# Designing a minibinder for signal recognition particle 19 kDa protein

The target, signal recognition particle 19 kDa protein from Nitrososphaerota: MIRRNGFVIWPIYFDRALSWGKGRRVPLRLSSRSPTVEKLSRAARMLGWQVEVEAAAHPRMGWRKTGRLIVKPDKPLSKQAVIKTLAKELLEQEKRTIK

The starting binder, a helical miniprotein of 94 residues: DIEDIIVVLEDLIDLIDDDNISDAYMRRVGRIADEVERAGGRLSRREIRRYIRQIRRIMREVIREFEANGSPSTRREARRLRREIINLIRRLLQ

Predicted starting complex, target first:
Amino acid sequence: MIRRNGFVIWPIYFDRALSWGKGRRVPLRLSSRSPTVEKLSRAARMLGWQVEVEAAAHPRMGWRKTGRLIVKPDKPLSKQAVIKTLAKELLEQEKRTIK
Amino acid sequence: DIEDIIVVLEDLIDLIDDDNISDAYMRRVGRIADEVERAGGRLSRREIRRYIRQIRRIMREVIREFEANGSPSTRREARRLRREIINLIRRLLQ
């Protein structure tokens, strides 16, 4: 697959219900119970990053349709640094929306 | 320490996932990550060495796959990750 300008980010990377072997990409302490492309897009925008949402199904989850992001950070970061930074911002936003 | 091992495993998973390499490698690395996570921050030196040996073996196999099938950018990332693993080993051996 040809890489786009930015990192491909899947919601399952952040999913507390998944093990590492099933697709999680952050430790449990940085994981979310309900990661969605909408929440992740909001997190990326709060960080000042460019974000594009695509309709897609993750190949390792069969044909479960979750969507994905293409994320371009505002400075040179590794993909893992992007993932961890998004995870932290996602958790901060989830705290704000708890009522 | 535990966080250093997790960081290397995260990078290896990202490398494997990006280039459509066999799911078998992903399962092996994921299982190690799950085991290290379950250990909860306490691993003996013997356990750390065992995980390092497993990681090094997987990395060598993945490098062979990238030499056969990988893009130039993927090969650069694999070389970078190998250096990180070597640095991790130095830190863990003091």
């Amino acid at each position: 697959m040809i890489r786009r300008n930015g990192f491909v980010i899947w919601p399952i990377y952040f999913d507390r219900a998944l093990s590492w072997g099933k697709g999680r990409r952050v430790p449990l302490r940085l994981s979310s119970r309900s990661p969605t492309v909408e929440k992740l897009s909001r997190a990326a925008r709060m960080l000042g990053w460019q974000v594009e949402v695509e309709a897609a199904a993750h190949p390792r989850m069969g044909w479960r349709k979750t969507g994905r992001l293409i994320v371009k950070p505002d400075k040179p970061l590794s993909k893992q640094a992007v993932i961890k930074t998004l995870a932290k911002e996602l958790l901060e936003q989830e705290k704000r929306t708890i009522k | 320490d535990i966080e250093d091992i997790i960081v290397v495993l995260e990078d290896l998973i990202d490398l494997i996932d990006d280039d459509n390499i066999s799911d078998a490698y992903m399962r092996r690395v994921g299982r190690i990550a799950d085991e290290v996570e379950r250990a909860g921050g306490r691993l003996s030196r013997r356990e750390i060495r065992r995980y390092i040996r497993q990681i090094r073996r997987i990395m060598r196999e993945v490098i062979r796959e990238f030499e056969a099938n990988g893009s130039p950018s993927t090969r650069r990332e694999a070389r970078r990750l190998r250096r990180e693993i070597i640095n991790l080993i130095r830190r863990l051996l003091q």

The target's site includes Trp20, a loop bearing Arg24, Arg25 and Leu28, a helix bearing Lys79, Gln80 and Lys84, and Arg60. The binder faces this positively charged surface with its first two helices. All structures and binding effects here are computed, not measured. Every swap is in the binder and is made on the best design so far.

## 1. Do D11N and E37N raise predicted binding?

No, they lower it sharply. The binder's Asp11 only grazes the target's Gln80, but Glu37 forms a salt bridge with Arg24 and hydrogen bonds with Trp20 and the Leu28 backbone. Shorter, neutral asparagine probably cannot replace it, though the variant has no reliable pose to inspect.

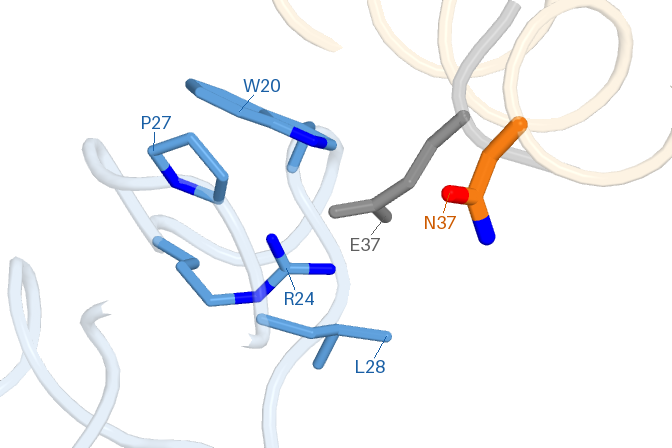
E37N on the earlier pose, with the old side chain gray, the new one orange, and target residues Trp20, Arg24, Pro27 and Leu28 blue. These views use one predicted model apiece and draw its polar contacts as dashes; a bond that most other predictions lack is treated as absent in the text.

## 2. Is it true that D23Q and E37Y would leave binding unaffected?

No, predicted binding drops. Removing both negative charges forfeits the salt bridges to the target's Arg60 and Arg24. With the pose uncertain, neither swap can be blamed alone.

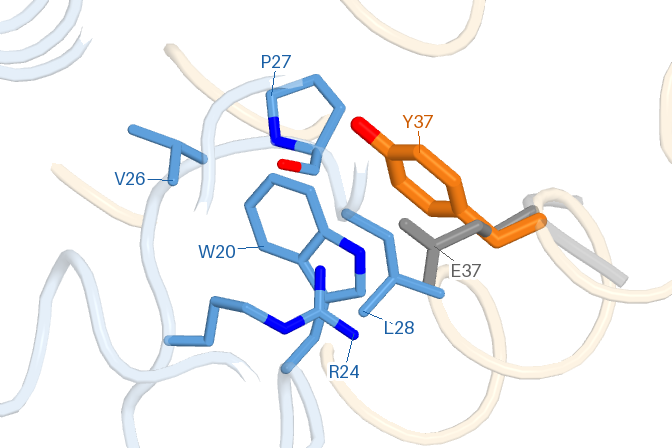
E37Y on the earlier pose, near target Trp20, Arg24 and Leu28.

## 3. Is V7M better, worse or the same?

About the same, by prediction. The binder's Val7 brushes the target's Lys84, and the longer methionine finds no lasting contact. The swap is not kept.

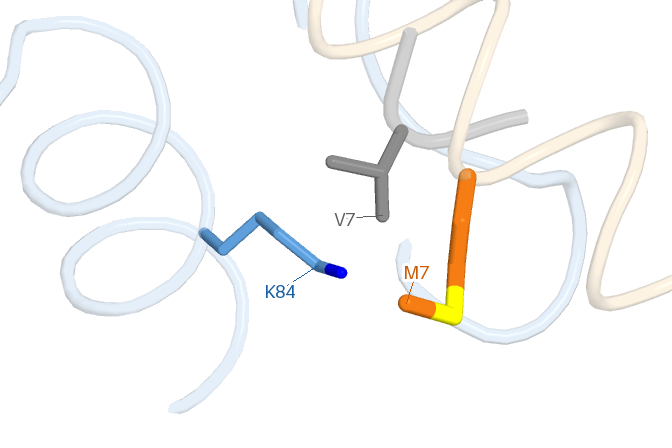
V7M beside target Lys84.

## 4. Is the D17E, A33G variant worth synthesizing for tighter binding?

Likely so: predicted binding improves, and both swaps are kept. Binder loop residue 17 loses its salt bridge to the target's Arg25, and Gly33 touches Trp20 less than alanine did. The pose shifts, however: the binder's Val7 now meets Trp20, Glu10 meets Arg25, and Asp11 hydrogen-bonds to the Gln80 backbone. This reseating may outweigh the lost contacts.

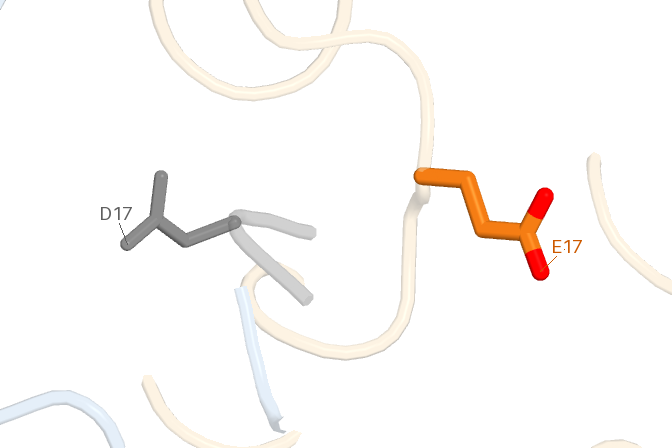
D17E, with the old binder laid onto the new pose.

## 5. Is binding gained or reduced with D11T and D34W?

Greatly reduced in the model, with no dependable pose. Besides Asp11's backbone bond, the swaps disturb Asp34's hydrogen bonds to the target's Ser19 and the backbone of Trp20 and Gly21. Bulky tryptophan seems a poor fit for that close polar network.

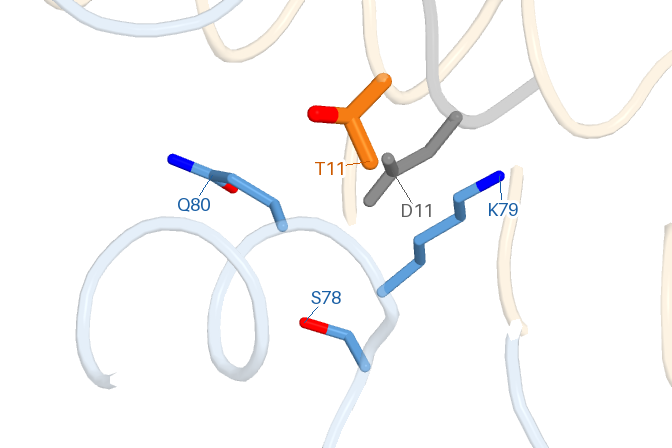
D11T near target Ser78, Lys79 and Gln80.

## 6. If E3F and D11A were the only differences, would binding stay the same?

No, it is expected to decrease. Phe3 lies against the target's Trp20 as glutamate did, while Ala11 loses the hydrogen bond and packing at Lys79 and Gln80. That makes position 11 the likelier cause.

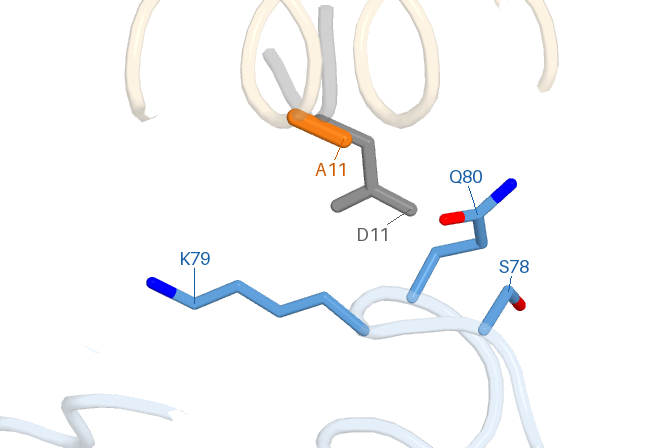
D11A near target Ser78, Lys79 and Gln80.

## 7. Does E10F raise predicted binding?

It does, and it is carried forward. The binder's Glu10 rests against the target's Arg25 without a salt bridge. Phenylalanine keeps that contact and adds Trp20. An aromatic ring suits both a tryptophan and an arginine's flat, charged end, which plausibly explains the gain.

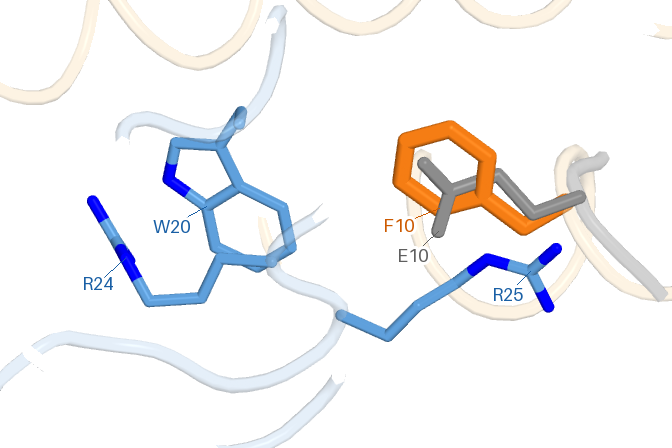
E10F with target Trp20, Arg24 and Arg25.

## 8. Would V7M and D18E leave binding unaffected?

No, modelled binding rises, and both are kept. Met7 retains valine's contacts with the target's Trp20 and Gln80 and also reaches Lys84, which gains a salt bridge from the binder's Asp4. Residue 18 makes no lasting contact either way. The shifted pose may now suit methionine, though D18E could contribute.

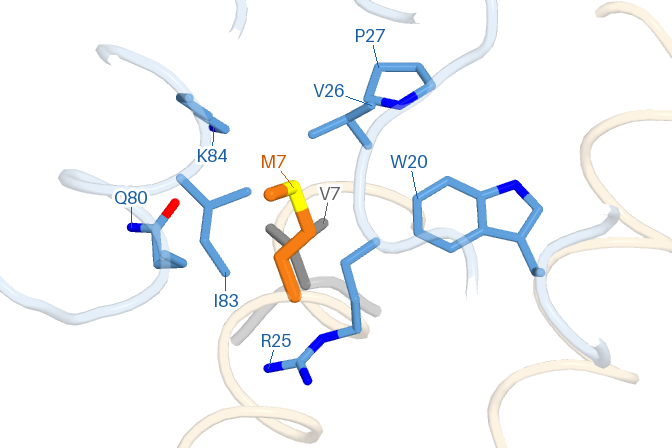
V7M among target Trp20, Gln80, Ile83 and Lys84.

## 9. How does N20R with I21V compare with the best design so far?

Predicted binding is about the same. These second-helix positions make no stable contact with the target before or after, and neither swap is kept.

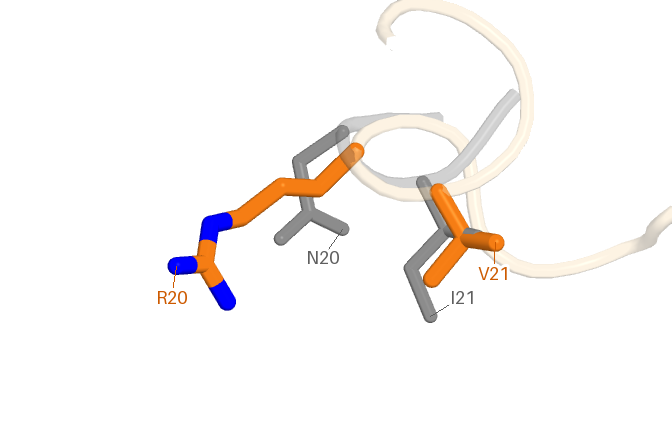
N20R and I21V, with no target residue close enough to draw.

## 10. Is the D23M, I48L variant worth making for tighter binding?

Probably not; computed binding looks unchanged. Met23 gives up the salt bridge to the target's Arg60, and third-helix residue 48 stays off the interface. The binder's Arg27 also no longer sits near Arg60, so reduced repulsion may offset the loss.

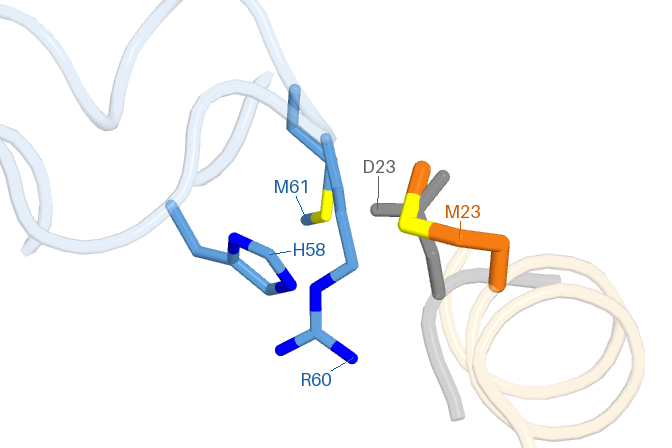
D23M near target His58, Arg60 and Met61.

## 11. Is binding gained or reduced with D23M alone?

Neither, in the prediction. Methionine trades the salt bridge with the target's Arg60 for packing against Pro59, suggesting that this bridge is dispensable. Asp23 stays.

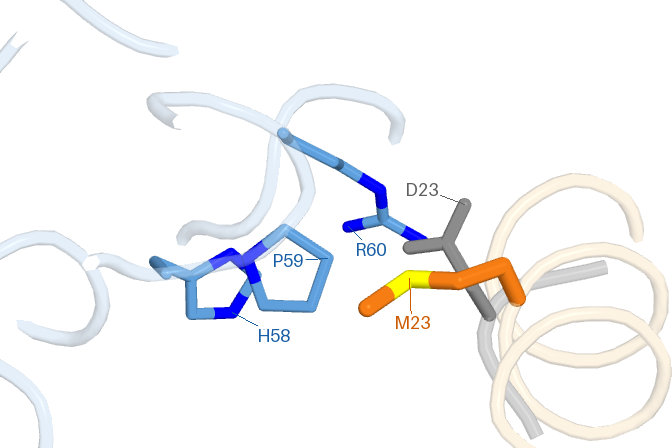
D23M near target His58, Pro59 and Arg60.

## 12. With only D11G and E37W changed, would binding stay the same?

No, it is predicted to fall steeply. Gly11 loses the hydrogen bonds to the target's Lys79 and Gln80 backbone. Trp37 lies against Ser19 and Leu28 but loses the Arg24 salt bridge and Trp20 hydrogen bond. The binder's Met7 also leaves Trp20 and Gln80, and new salt bridges to Arg29 apparently cannot compensate.

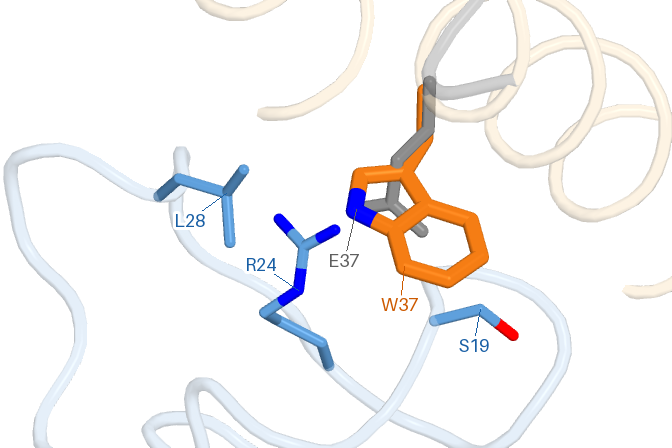
E37W near target Ser19, Arg24 and Leu28, with the old binder laid onto the new pose.

## 13. Do D11L and G30L raise predicted binding?

No, they lower it greatly, leaving no trustworthy pose. Leucine's side chain cannot make Asp11's hydrogen bonds, and at position 30 it may crowd the target's Trp20 and Gly21, which glycine just grazes.

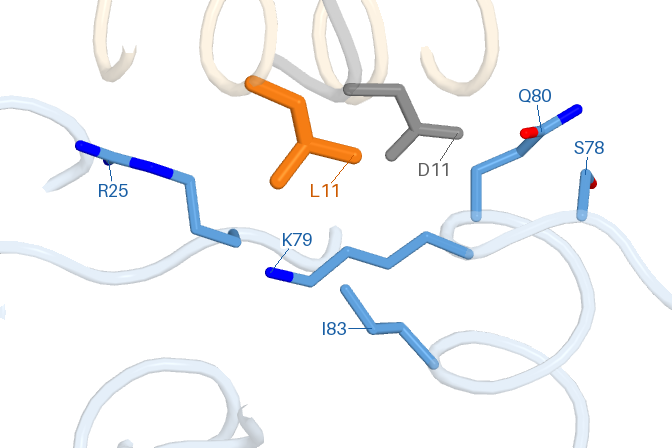
D11L near target Arg25, Lys79, Gln80 and Ile83.

## 14. Is it true that E3I would leave binding unaffected?

Yes, essentially, as modelled. Isoleucine sits more firmly against the target's Trp20 than glutamate does, while the binder's Asp34 loses its hydrogen bond to Ser19. Glu3 stays.

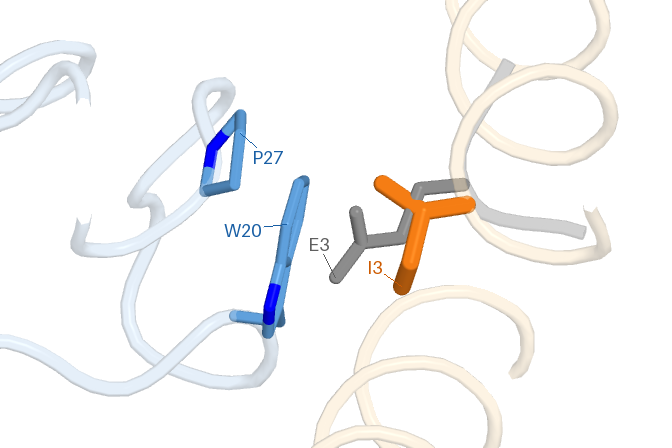
E3I beside target Trp20 and Pro27.

## 15. Is D14Q with D23I better, worse or the same?

Much worse, by prediction. The binder's Asp14 forms salt bridges with the target's Arg25 and Lys79; neutral glutamine offers only hydrogen bonds to Tyr13 and Lys79. Ile23 loses the Arg60 bridge. Since D23M is tolerated, position 14 is the stronger suspect, though isoleucine is untested alone.

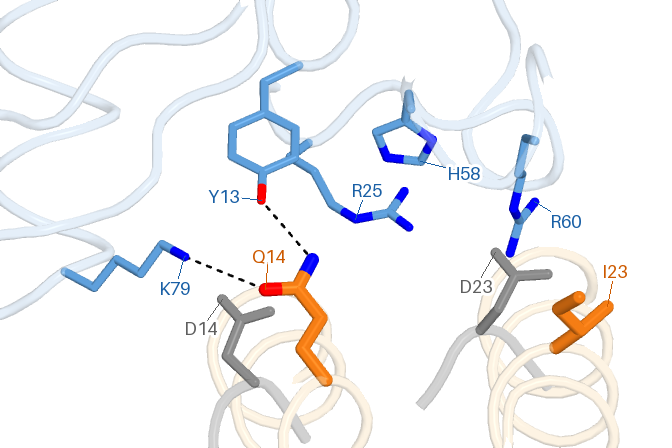
D14Q and D23I with target Tyr13, Arg25, Arg60 and Lys79.

## 16. Is S22A worth synthesizing for tighter binding?

Probably not; predicted binding is flat. Neither serine nor alanine at this second-helix position engages the target, and Ser22 stays.

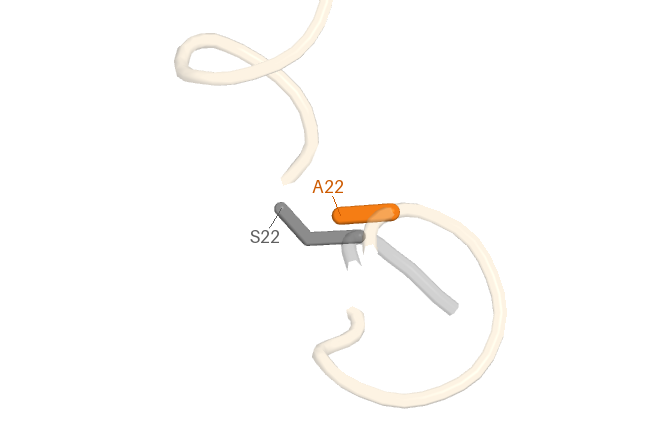
S22A, with no target residue close enough to draw.

## 17. Is binding gained or reduced with I63M?

Neither, as computed. This third-helix position is off the interface with either side chain, and the swap is dropped.

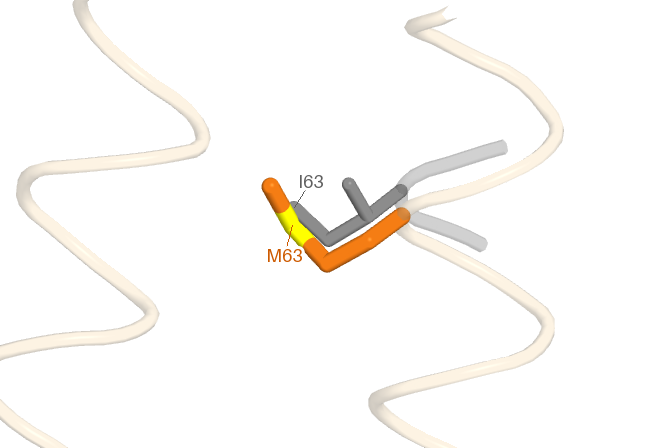
I63M, with no target residue close enough to draw.

## 18. If D4W and G33N were the only differences, would binding stay the same?

No, a large decrease is predicted, and the pose becomes unreliable. Tryptophan cannot keep Asp4's salt bridge to the target's Lys84, and Asn33 may crowd Trp20. Either could be responsible.

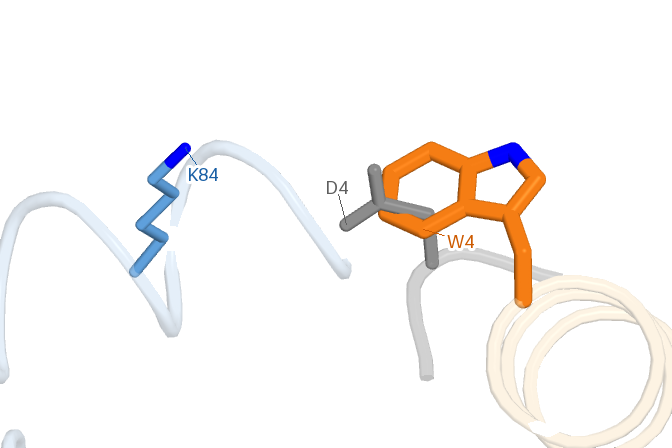
D4W beside target Lys84.

## What does this target want from a binder?

The best design overall is variant 8, carrying V7M, E10F, D17E, D18E and A33G. It is predicted to bind far better than the start, with a confidently modelled interface.

Its sequence: DIEDIIMVLFDLIDLIEEDNISDAYMRRVGRIGDEVERAGGRLSRREIRRYIRQIRRIMREVIREFEANGSPSTRREARRLRREIINLIRRLLQ

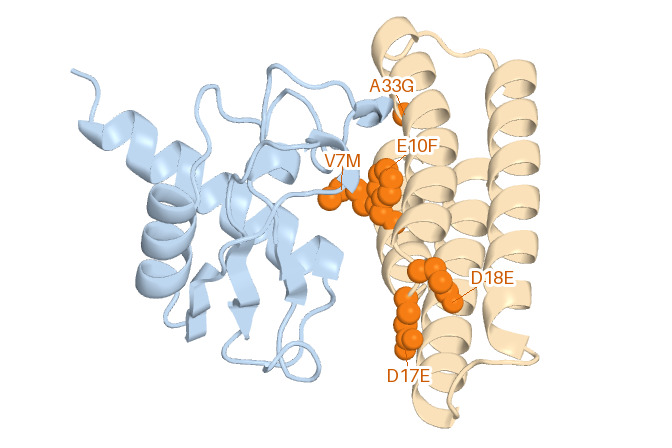
The final complex, with the target pale blue, the binder pale orange and the changed side chains as orange spheres.

The predictions favor hydrophobic packing around the target's Trp20, supplied by the binder's Ile6, Met7 and Phe10. The ring at position 10, which also meets Arg25, is the only gain traced to a single swap.

Around that patch they favor acidic binder residues: Asp4 for Lys84, Asp11 for the Lys79 and Gln80 backbone, Asp14 for Arg25 and Lys79, Asp34 for Ser19 through Gly21, and Glu37 for Arg24 and Trp20. Glycine at 30 and 33 appears to leave room for Trp20.

The predictions argue against neutralizing those acids or enlarging those glycines, although each such swap comes paired with another, leaving individual blame uncertain. Positions 3 and 23 tolerate some substitution, and swaps at 20, 21, 22, 48 and 63 bring no predicted gain.